# A nanobody against a DUF6894 domain, side chain by side chain

Our target is a DUF6894 domain-containing protein from Methylobacterium, possibly just one domain of it: MCHTPCYLTDTDDGRIFVPGNPVSGFDCPRKARAAADRALGSMTTEVLPGGERHVLRAIVRDEADQVIYEAAVTFAGEWKIPIAA

Our starting binder is this nanobody of 124 residues: QVQLQESGGGLVQAGESLRLSCAASGGTLDNYVMGWFRQAPGKEREFVASINWSTGRSYAMDFVKGRFTISRDNSKNTLYLQMNSLKPEDTAVYYCAALDRSQGYSYRFEFAYWGQGTQVTVSS

The predicted pose of the binder on its target:
């Protein structure tokens, strides 16, 4: 259980938004950032891009719902040959 | 091992409202993120809204924002979806689902428990 101060991480994989849960929260912003970065890294191995551009986000919030850290990974692919639609 | 049962679906005219319910049994929801999904005929299932059970923090996708509200009643162990200003495009089977967060965080956000679904049909 997370105690005050409690930092929560939301995740957004472009399809499903999952609000942070106090059970998985941290009482230290550096630990919360590290957890958010790890979650974002894991998402890149499991989430298929939704096209040639796709954004994954991890967002750390404090108890007042203020964003204190946000990280994102953007996939941007480009065909270098003609491809039929 | 949470078990979920949706209710409240039906046939309505465009512009009308419905409230869906999802009764949970077999355990507490304190460590769960609960969600609503929908699947229209011939389409893939899509995420609609989610709520953190213990805090009540919620999110709704832009295509329903301002029209649909997710909520819960802890005393009844029940999740709700209030659907206002319904459009024919909202016609689908609606499912409630549960994501267990008790094991810390994992990127893999698989909703492991699902209801049987309730049909919502919106006629023009």
């Amino acid at each position: 259980m997370c105690h005050t101060p409690c930092y929560l991480t939301d995740t957004d994989d472009g399809r499903i938004f999952v609000p942070g849960n106090p059970v998985s929260g941290f009482d230290c912003p550096r630990k919360a950032r590290a957890a958010a970065d790890r979650a974002l890294g894991s998402m890149t191995t499991e989430v298929l891009p939704g096209g040639e551009r796709h954004v994954l986000r991890a967002i750390v919030r404090d108890e007042a719902d203020q964003v204190i850290y946000e990280a994102a990974v953007t996939f941007a692919g480009e065909w270098k040959i003609p491809i039929a639609a | 091992q949470v078990q979920l049962q949706e209710s409240g679906g039906g046939l309505v005219q465009a512009g009308e409202s419905l409230r869906l319910s999802c009764a949970a049994s077999g355990g507490t929801l304190d460590n769960y993120v609960m969600g609503w999904f929908r699947q229209a005929p011939g389409k893939e299932r899509e995420f609609v809204a989610s709520i953190n059970w213990s805090t009540g923090r919620s999110y709704a996708m832009d295509f329903v924002k301002g029209r649909f509200t997710i909520s819960r009643d802890n005393s009844k162990n029940t999740l709700y979806l209030q659907m206002n200003s319904l459009k024919p495009e909202d016609t689908a089977v609606y499912y409630c689902a549960a994501l267990d967060r008790s094991q810390g965080y994992s990127y893999r956000f698989e909703f492991a428990y699902w209801g049987q679904g309730t049909q919502v049909t919106v006629s023009s």

Let's begin with the site. The target offers a long loop, including Arg15 through Ser24, and a helical surface around Ala39, Ser42, Met43 and Glu46. The nanobody meets the loop with its framework and all three CDRs, while CDR3 also reaches the helix.

Numbering runs sequentially along each chain, without an antibody scheme. Every structure and every effect on binding here is computed, and none is measured. Each candidate is compared with the parent, meaning the best design up to that point.

## The CDR2 edge and the middle of CDR3

We start in CDR2 with R57E, which is predicted to be deleterious. In the parent, Arg57 forms a salt bridge with the target's Asp65. Glutamate would put one negative charge against another, a plausible cause, although this candidate has no reliable pose in which to check. We keep arginine.

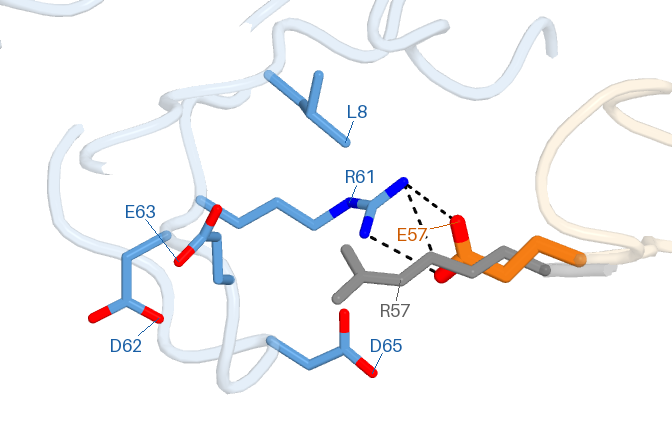
R57E near target Leu8, Arg61, Asp62, Glu63 and Asp65, with the old side chain in gray, the new one in orange and the target's residues in blue. Each close-up shows one of several predicted models, with close polar atoms joined by dashes; the description keeps to bonds found in a majority of the models.

In CDR3, Y105Q is predicted to be neutral. The tyrosine rests on target Ser24, Phe26 and Ala39, whereas glutamine finds no lasting contact. Nearby, the binder's Phe109 picks up target Met43 as Tyr107 loses some of its packing. The ring at 105 seems dispensable, but with nothing gained, the parent stays.

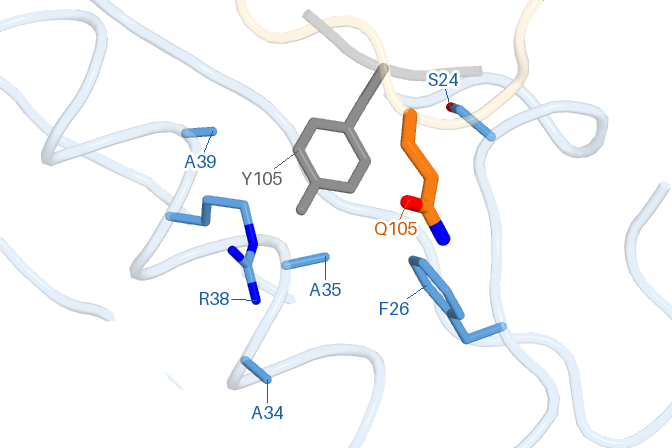
Y105Q with target Ser24, Phe26, Ala34, Ala35, Arg38 and Ala39.

With S102D, also in CDR3, predicted affinity is essentially unchanged. Serine and aspartate both merely graze the target's Val23, so the new charge probably has little to act on. We leave this edit behind.

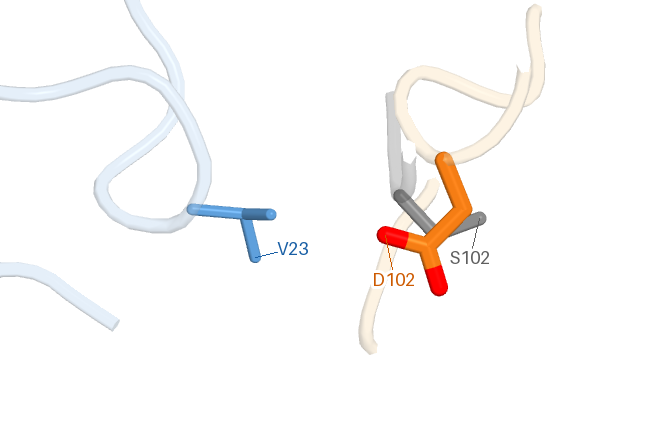
S102D beside target Val23.

Y107F comes out level with the parent in the prediction. Tyr107 lies along target Ala39, Ser42, Met43 and Glu46, and hydrogen-bonds to that glutamate. Phenylalanine, lacking the hydroxyl, keeps only Ala39 and Ser42, and the binder's Arg108 loses its salt bridge to Glu46 too. However, Phe109 shifts from target Val18 onto Met43 and Glu46, so one ring may be covering for another. Tyrosine stays.

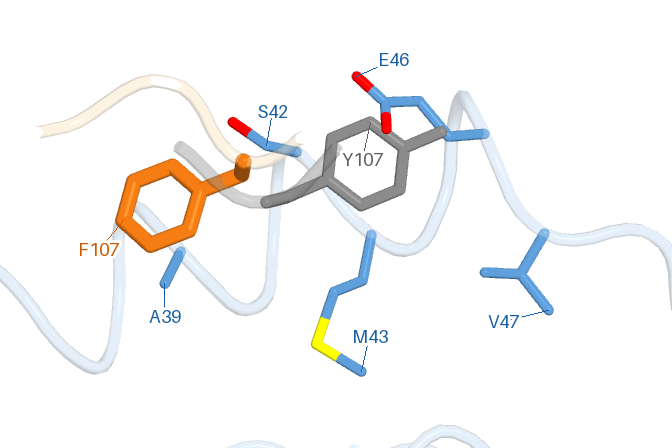
Y107F against target Ala39, Ser42, Met43, Glu46 and Val47.

## Around the target's Asn21

Now take R101K in CDR3, where predicted affinity increases sharply. Arginine packs against target Asn21, and lysine against both Asn21 and Val18. The binder's Asp30 also gains a backbone hydrogen bond to Asn21, and its Ser102 settles onto target Val23. The charge is the same, so I would infer that the slimmer side chain lets these loops fit more closely in this setting. This becomes the parent.

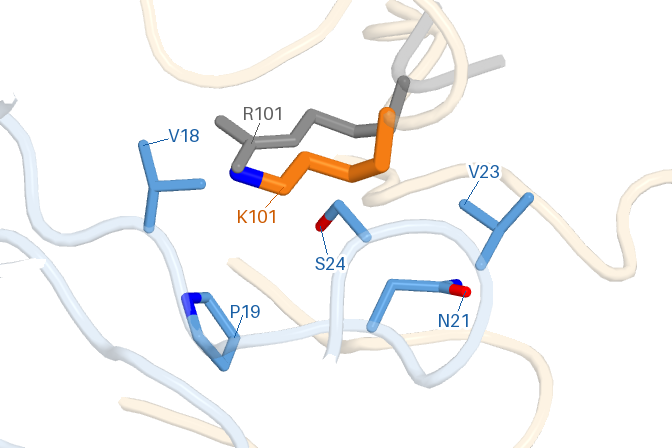
R101K among target Val18, Pro19, Asn21, Val23 and Ser24.

The combination V33T/K101R/Y107R is expected to be a much weaker binder. In CDR1, threonine keeps valine's contact with target Val18 but loses Pro19. Arginine at 101 gives up Val18, and the new contacts of binder Asp30 and Ser102 disappear. At 107, a tyrosine spread across the target helix becomes an arginine that only brushes Glu46. Any of these losses could matter, and we cannot divide the blame. None of the edits is kept.

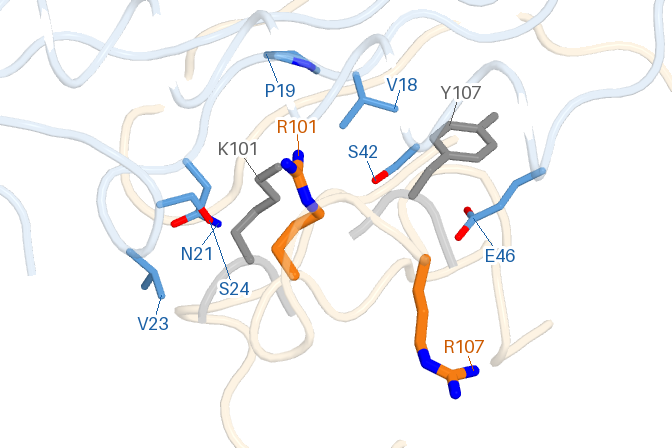
Y107R and K101R with target Val18, Pro19, Asn21, Val23, Ser24, Ser42 and Glu46.

## CDR2 along the target loop

I51W is predicted to destabilize the complex severely. Ile51 hardly touches the target's Pro19, and the tryptophan version yields no dependable pose, so the contacts do not explain the result. In nanobodies this residue usually points inward and supports CDR2, where a large ring might not fit.

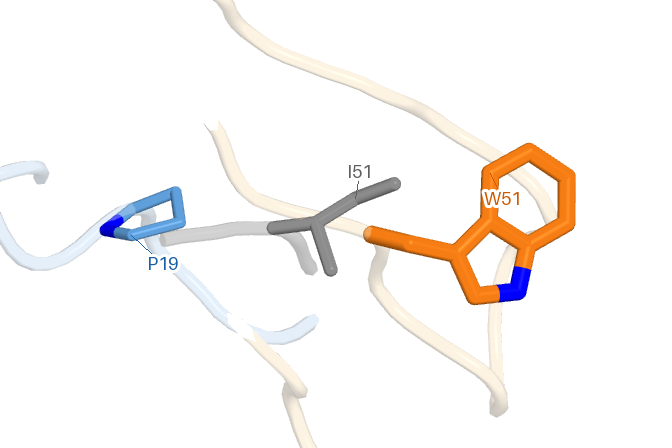
I51W near target Pro19.

At the same position, I51D falls far behind in the prediction, again without a trustworthy pose. Aspartate is small, so bulk cannot explain both outcomes. A reading that fits both is that CDR2 needs a hydrophobic support of about isoleucine's size. We retain Ile51.

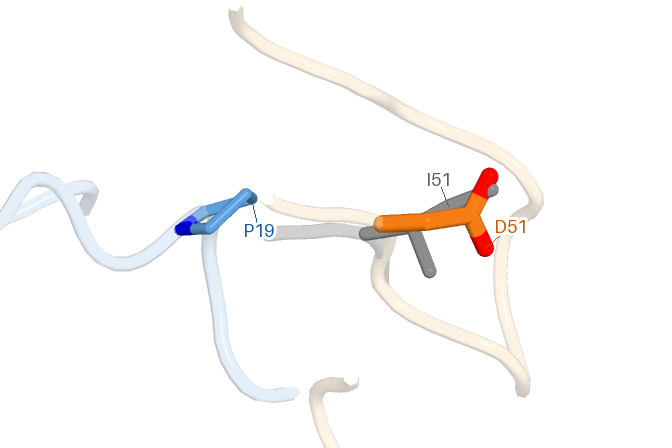
I51D near target Pro19.

For S54T, predicted affinity decreases steeply. Ser54 makes only glancing contact with target Asn21 and Pro22, and threonine adds just a methyl group, yet the model can no longer place the binder with confidence. Branching might strain the CDR2 turn, but the contacts give no answer. Serine stays.

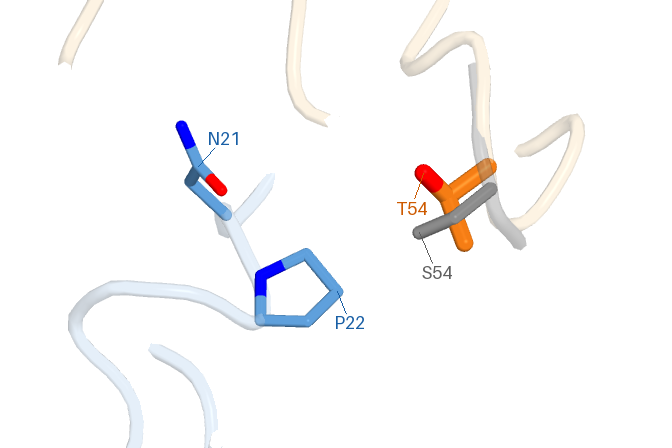
S54T beside target Asn21 and Pro22.

S50F/Y59E/S106T is predicted to be strongly deleterious. In the parent, Ser50 hydrogen-bonds to the backbone of target Phe17, Tyr59 packs against that same residue, and Ser106 in CDR3 has no persistent partner. Phenylalanine cannot make serine's bond, and glutamate replaces an aromatic surface with a charge. Disturbing the hold on Phe17 is a reasonable suspect, but there is no reliable pose and no edit is tested alone. The parent is unchanged.

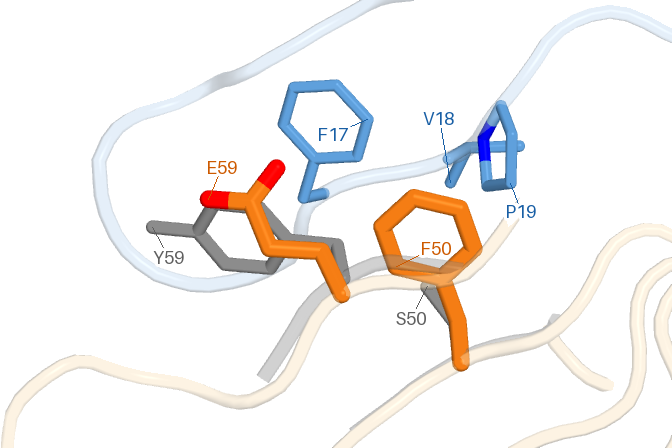
S50F and Y59E with target Phe17, Val18 and Pro19, the variant laid onto the earlier design's pose.

N52S is predicted to be beneficial. Asparagine packs on target Pro19 and Asn21 and hydrogen-bonds to the backbone of Gly20. Serine preserves the Pro19 contact and the Gly20 bond, while exchanging the packing on Asn21 for a hydrogen bond. The backbone of binder Tyr32 now bonds to Asn21 as well. A shorter polar side chain may let the target loop sit closer, and we carry this edit forward.

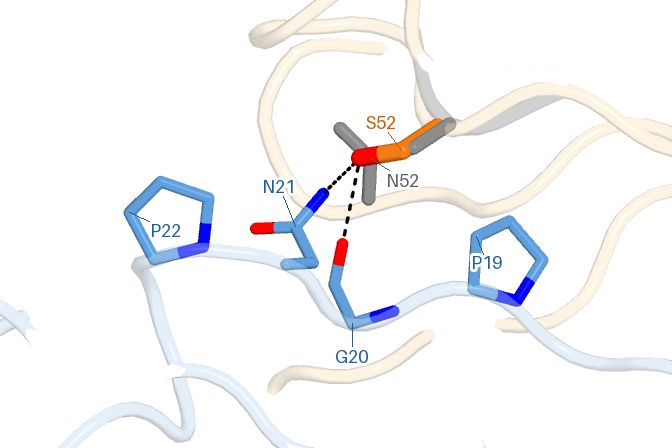
N52S against target Pro19, Gly20, Asn21 and Pro22.

## The helical face and the surrounding contacts

Back in CDR3, K101R/Y105I/E110S comes out ahead in the prediction. In this parent, Tyr105 only skims target Arg38, whereas isoleucine nestles against Thr9, Ala35 and Ala39, small residues that suit a compact hydrophobic partner. Ser110 lightly touches target Glu46, and removing the binder's glutamate may ease repulsion there. Binder Ser106 gains a hydrogen bond to the backbone of Ala39, and Phe109 gains Ala39 and Ser42 as Tyr107 leaves Ser42.

Notice that lysine and arginine at 101 both pack on target Asn21 here, so lysine's earlier advantage may depend on its surroundings. No single edit can take the credit, and all three pass into the new parent.

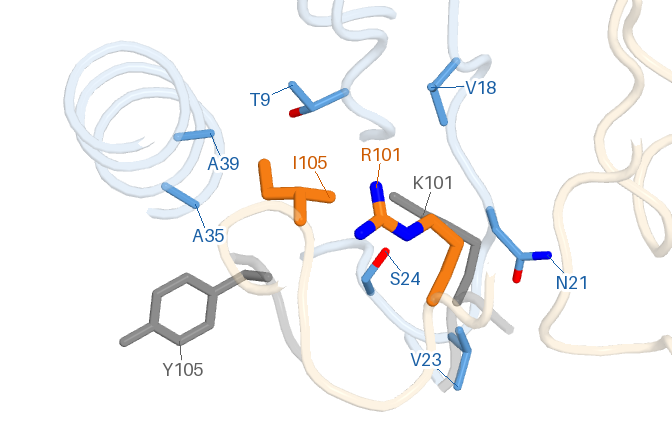
Y105I and K101R with target Thr9, Val18, Asn21, Val23, Ser24, Ala35 and Ala39.

With R57I, predicted affinity decreases. Arg57 now forms salt bridges with target Asp10 and Asp65, despite the like charge of the target's Arg61 nearby. Isoleucine only brushes Pro19 and Asp65, and binder Ser106 and Phe109 lose their recent gains on the helix. Since both an acidic and a hydrophobic replacement fare worse, the positive charge appears to matter. We keep it.

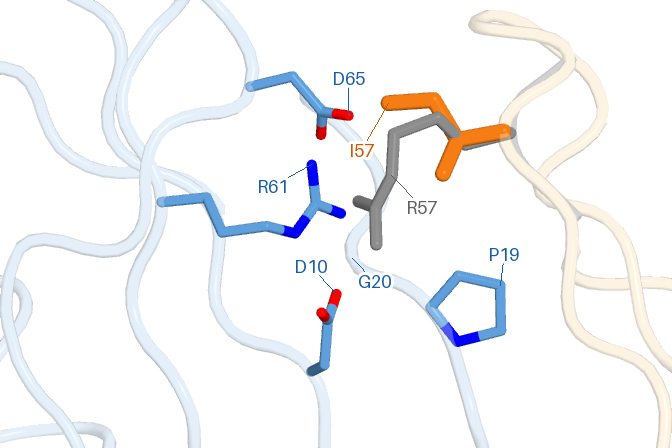
R57I with target Asp10, Pro19, Gly20, Arg61 and Asp65.

W53F/R101G/F109G is expected to be a weaker binder. Trp53 in CDR2 has only a faint contact with target Asn21, and phenylalanine has no consistent one. Glycine at 101 loses arginine's packing on Asn21. Phe109 covers target Ala39, Ser42, Met43 and Glu46, but its glycine replacement just grazes Ile16. Backbone hydrogen bonds rearrange, with binder Asn31 replacing Asp30 and Tyr32 at Asn21. Lost packing and added flexibility are plausible costs, though we cannot separate the edits. The parent stands.

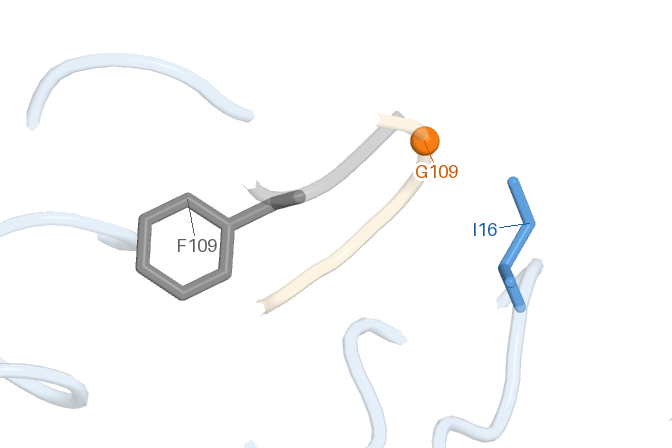
F109G near target Ile16, with the old binder laid onto the new pose.

F111Y, toward the end of CDR3, is predicted to destabilize the complex greatly. Phe111 packs against target Ile16, as do the framework's Phe37 and Phe47. Tyrosine gives no credible pose, perhaps because this hydrophobic cluster has neither room nor a partner for a hydroxyl. Phenylalanine stays.

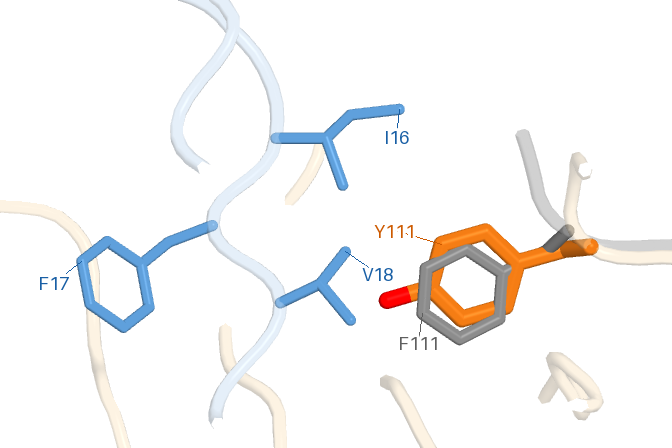
F111Y with target Ile16, Phe17 and Val18, the variant laid onto the earlier design's pose.

In CDR1, Y32V comes out behind in the prediction. Tyr32 hydrogen-bonds to target Asn21 through its backbone, while valine is left with a marginal contact. Valine has the same backbone atoms, so the ring presumably helps hold them in position. We keep tyrosine.

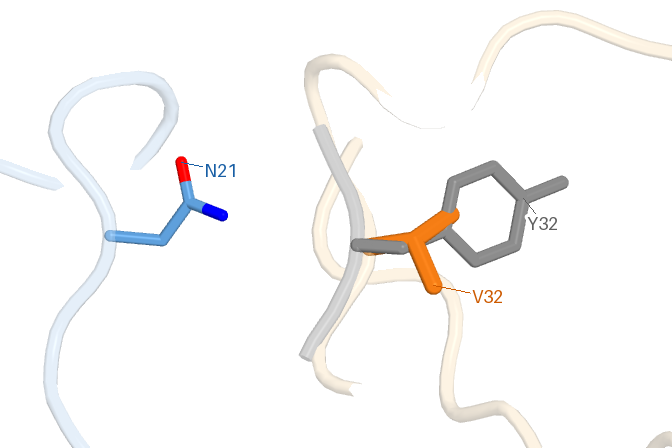
Y32V beside target Asn21.

## What this target asks of a binder

The best design overall comes from the K101R/Y105I/E110S candidate: QVQLQESGGGLVQAGESLRLSCAASGGTLDNYVMGWFRQAPGKEREFVASISWSTGRSYAMDFVKGRFTISRDNSKNTLYLQMNSLKPEDTAVYYCAALDRSQGISYRFSFAYWGQGTQVTVSS

With position 101 back at arginine, it differs from the start by N52S/Y105I/E110S. It has a confidently modelled interface and is expected to be a much stronger binder than the starting nanobody.

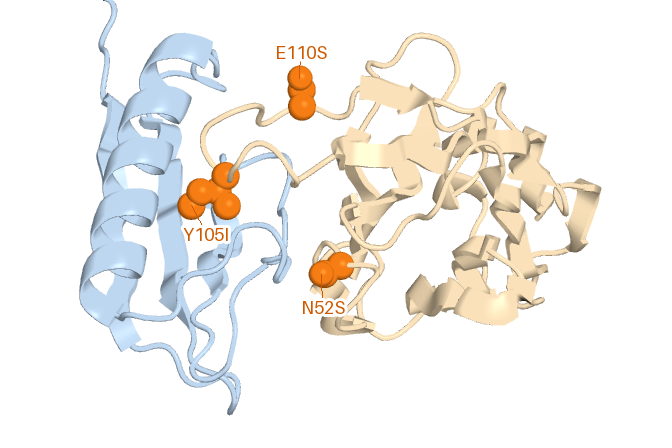
The whole final complex, with the target in pale blue, the binder in pale orange and the side chains that differ from the start as orange spheres.

Along the target loop, the predictions favor a hydrophobic cradle: binder Phe37, Phe47 and Phe111 around Ile16, Tyr59 on Phe17, and Val33 and Leu99 on Val18. Small polar side chains at binder 50 and 52 bond to the loop's backbone. The target's Asn21 is met by the CDR1 backbone, with Tyr32 preferred over valine, and by a long basic residue at 101, where the choice of lysine or arginine seems to depend on context.

On the helix, they favor an aromatic ring at binder 109 and the combination that includes a compact hydrophobe at 105 and serine at 110. At the edge, they favor arginine at binder 57, facing target Asp10 and Asp65.

They argue against removing that positive charge, placing a bulky or charged residue at binder 51, branching at 54, or adding a hydroxyl at 111. Even binder positions that scarcely touch the target, such as 51 and 54, are best left as they are in these predictions.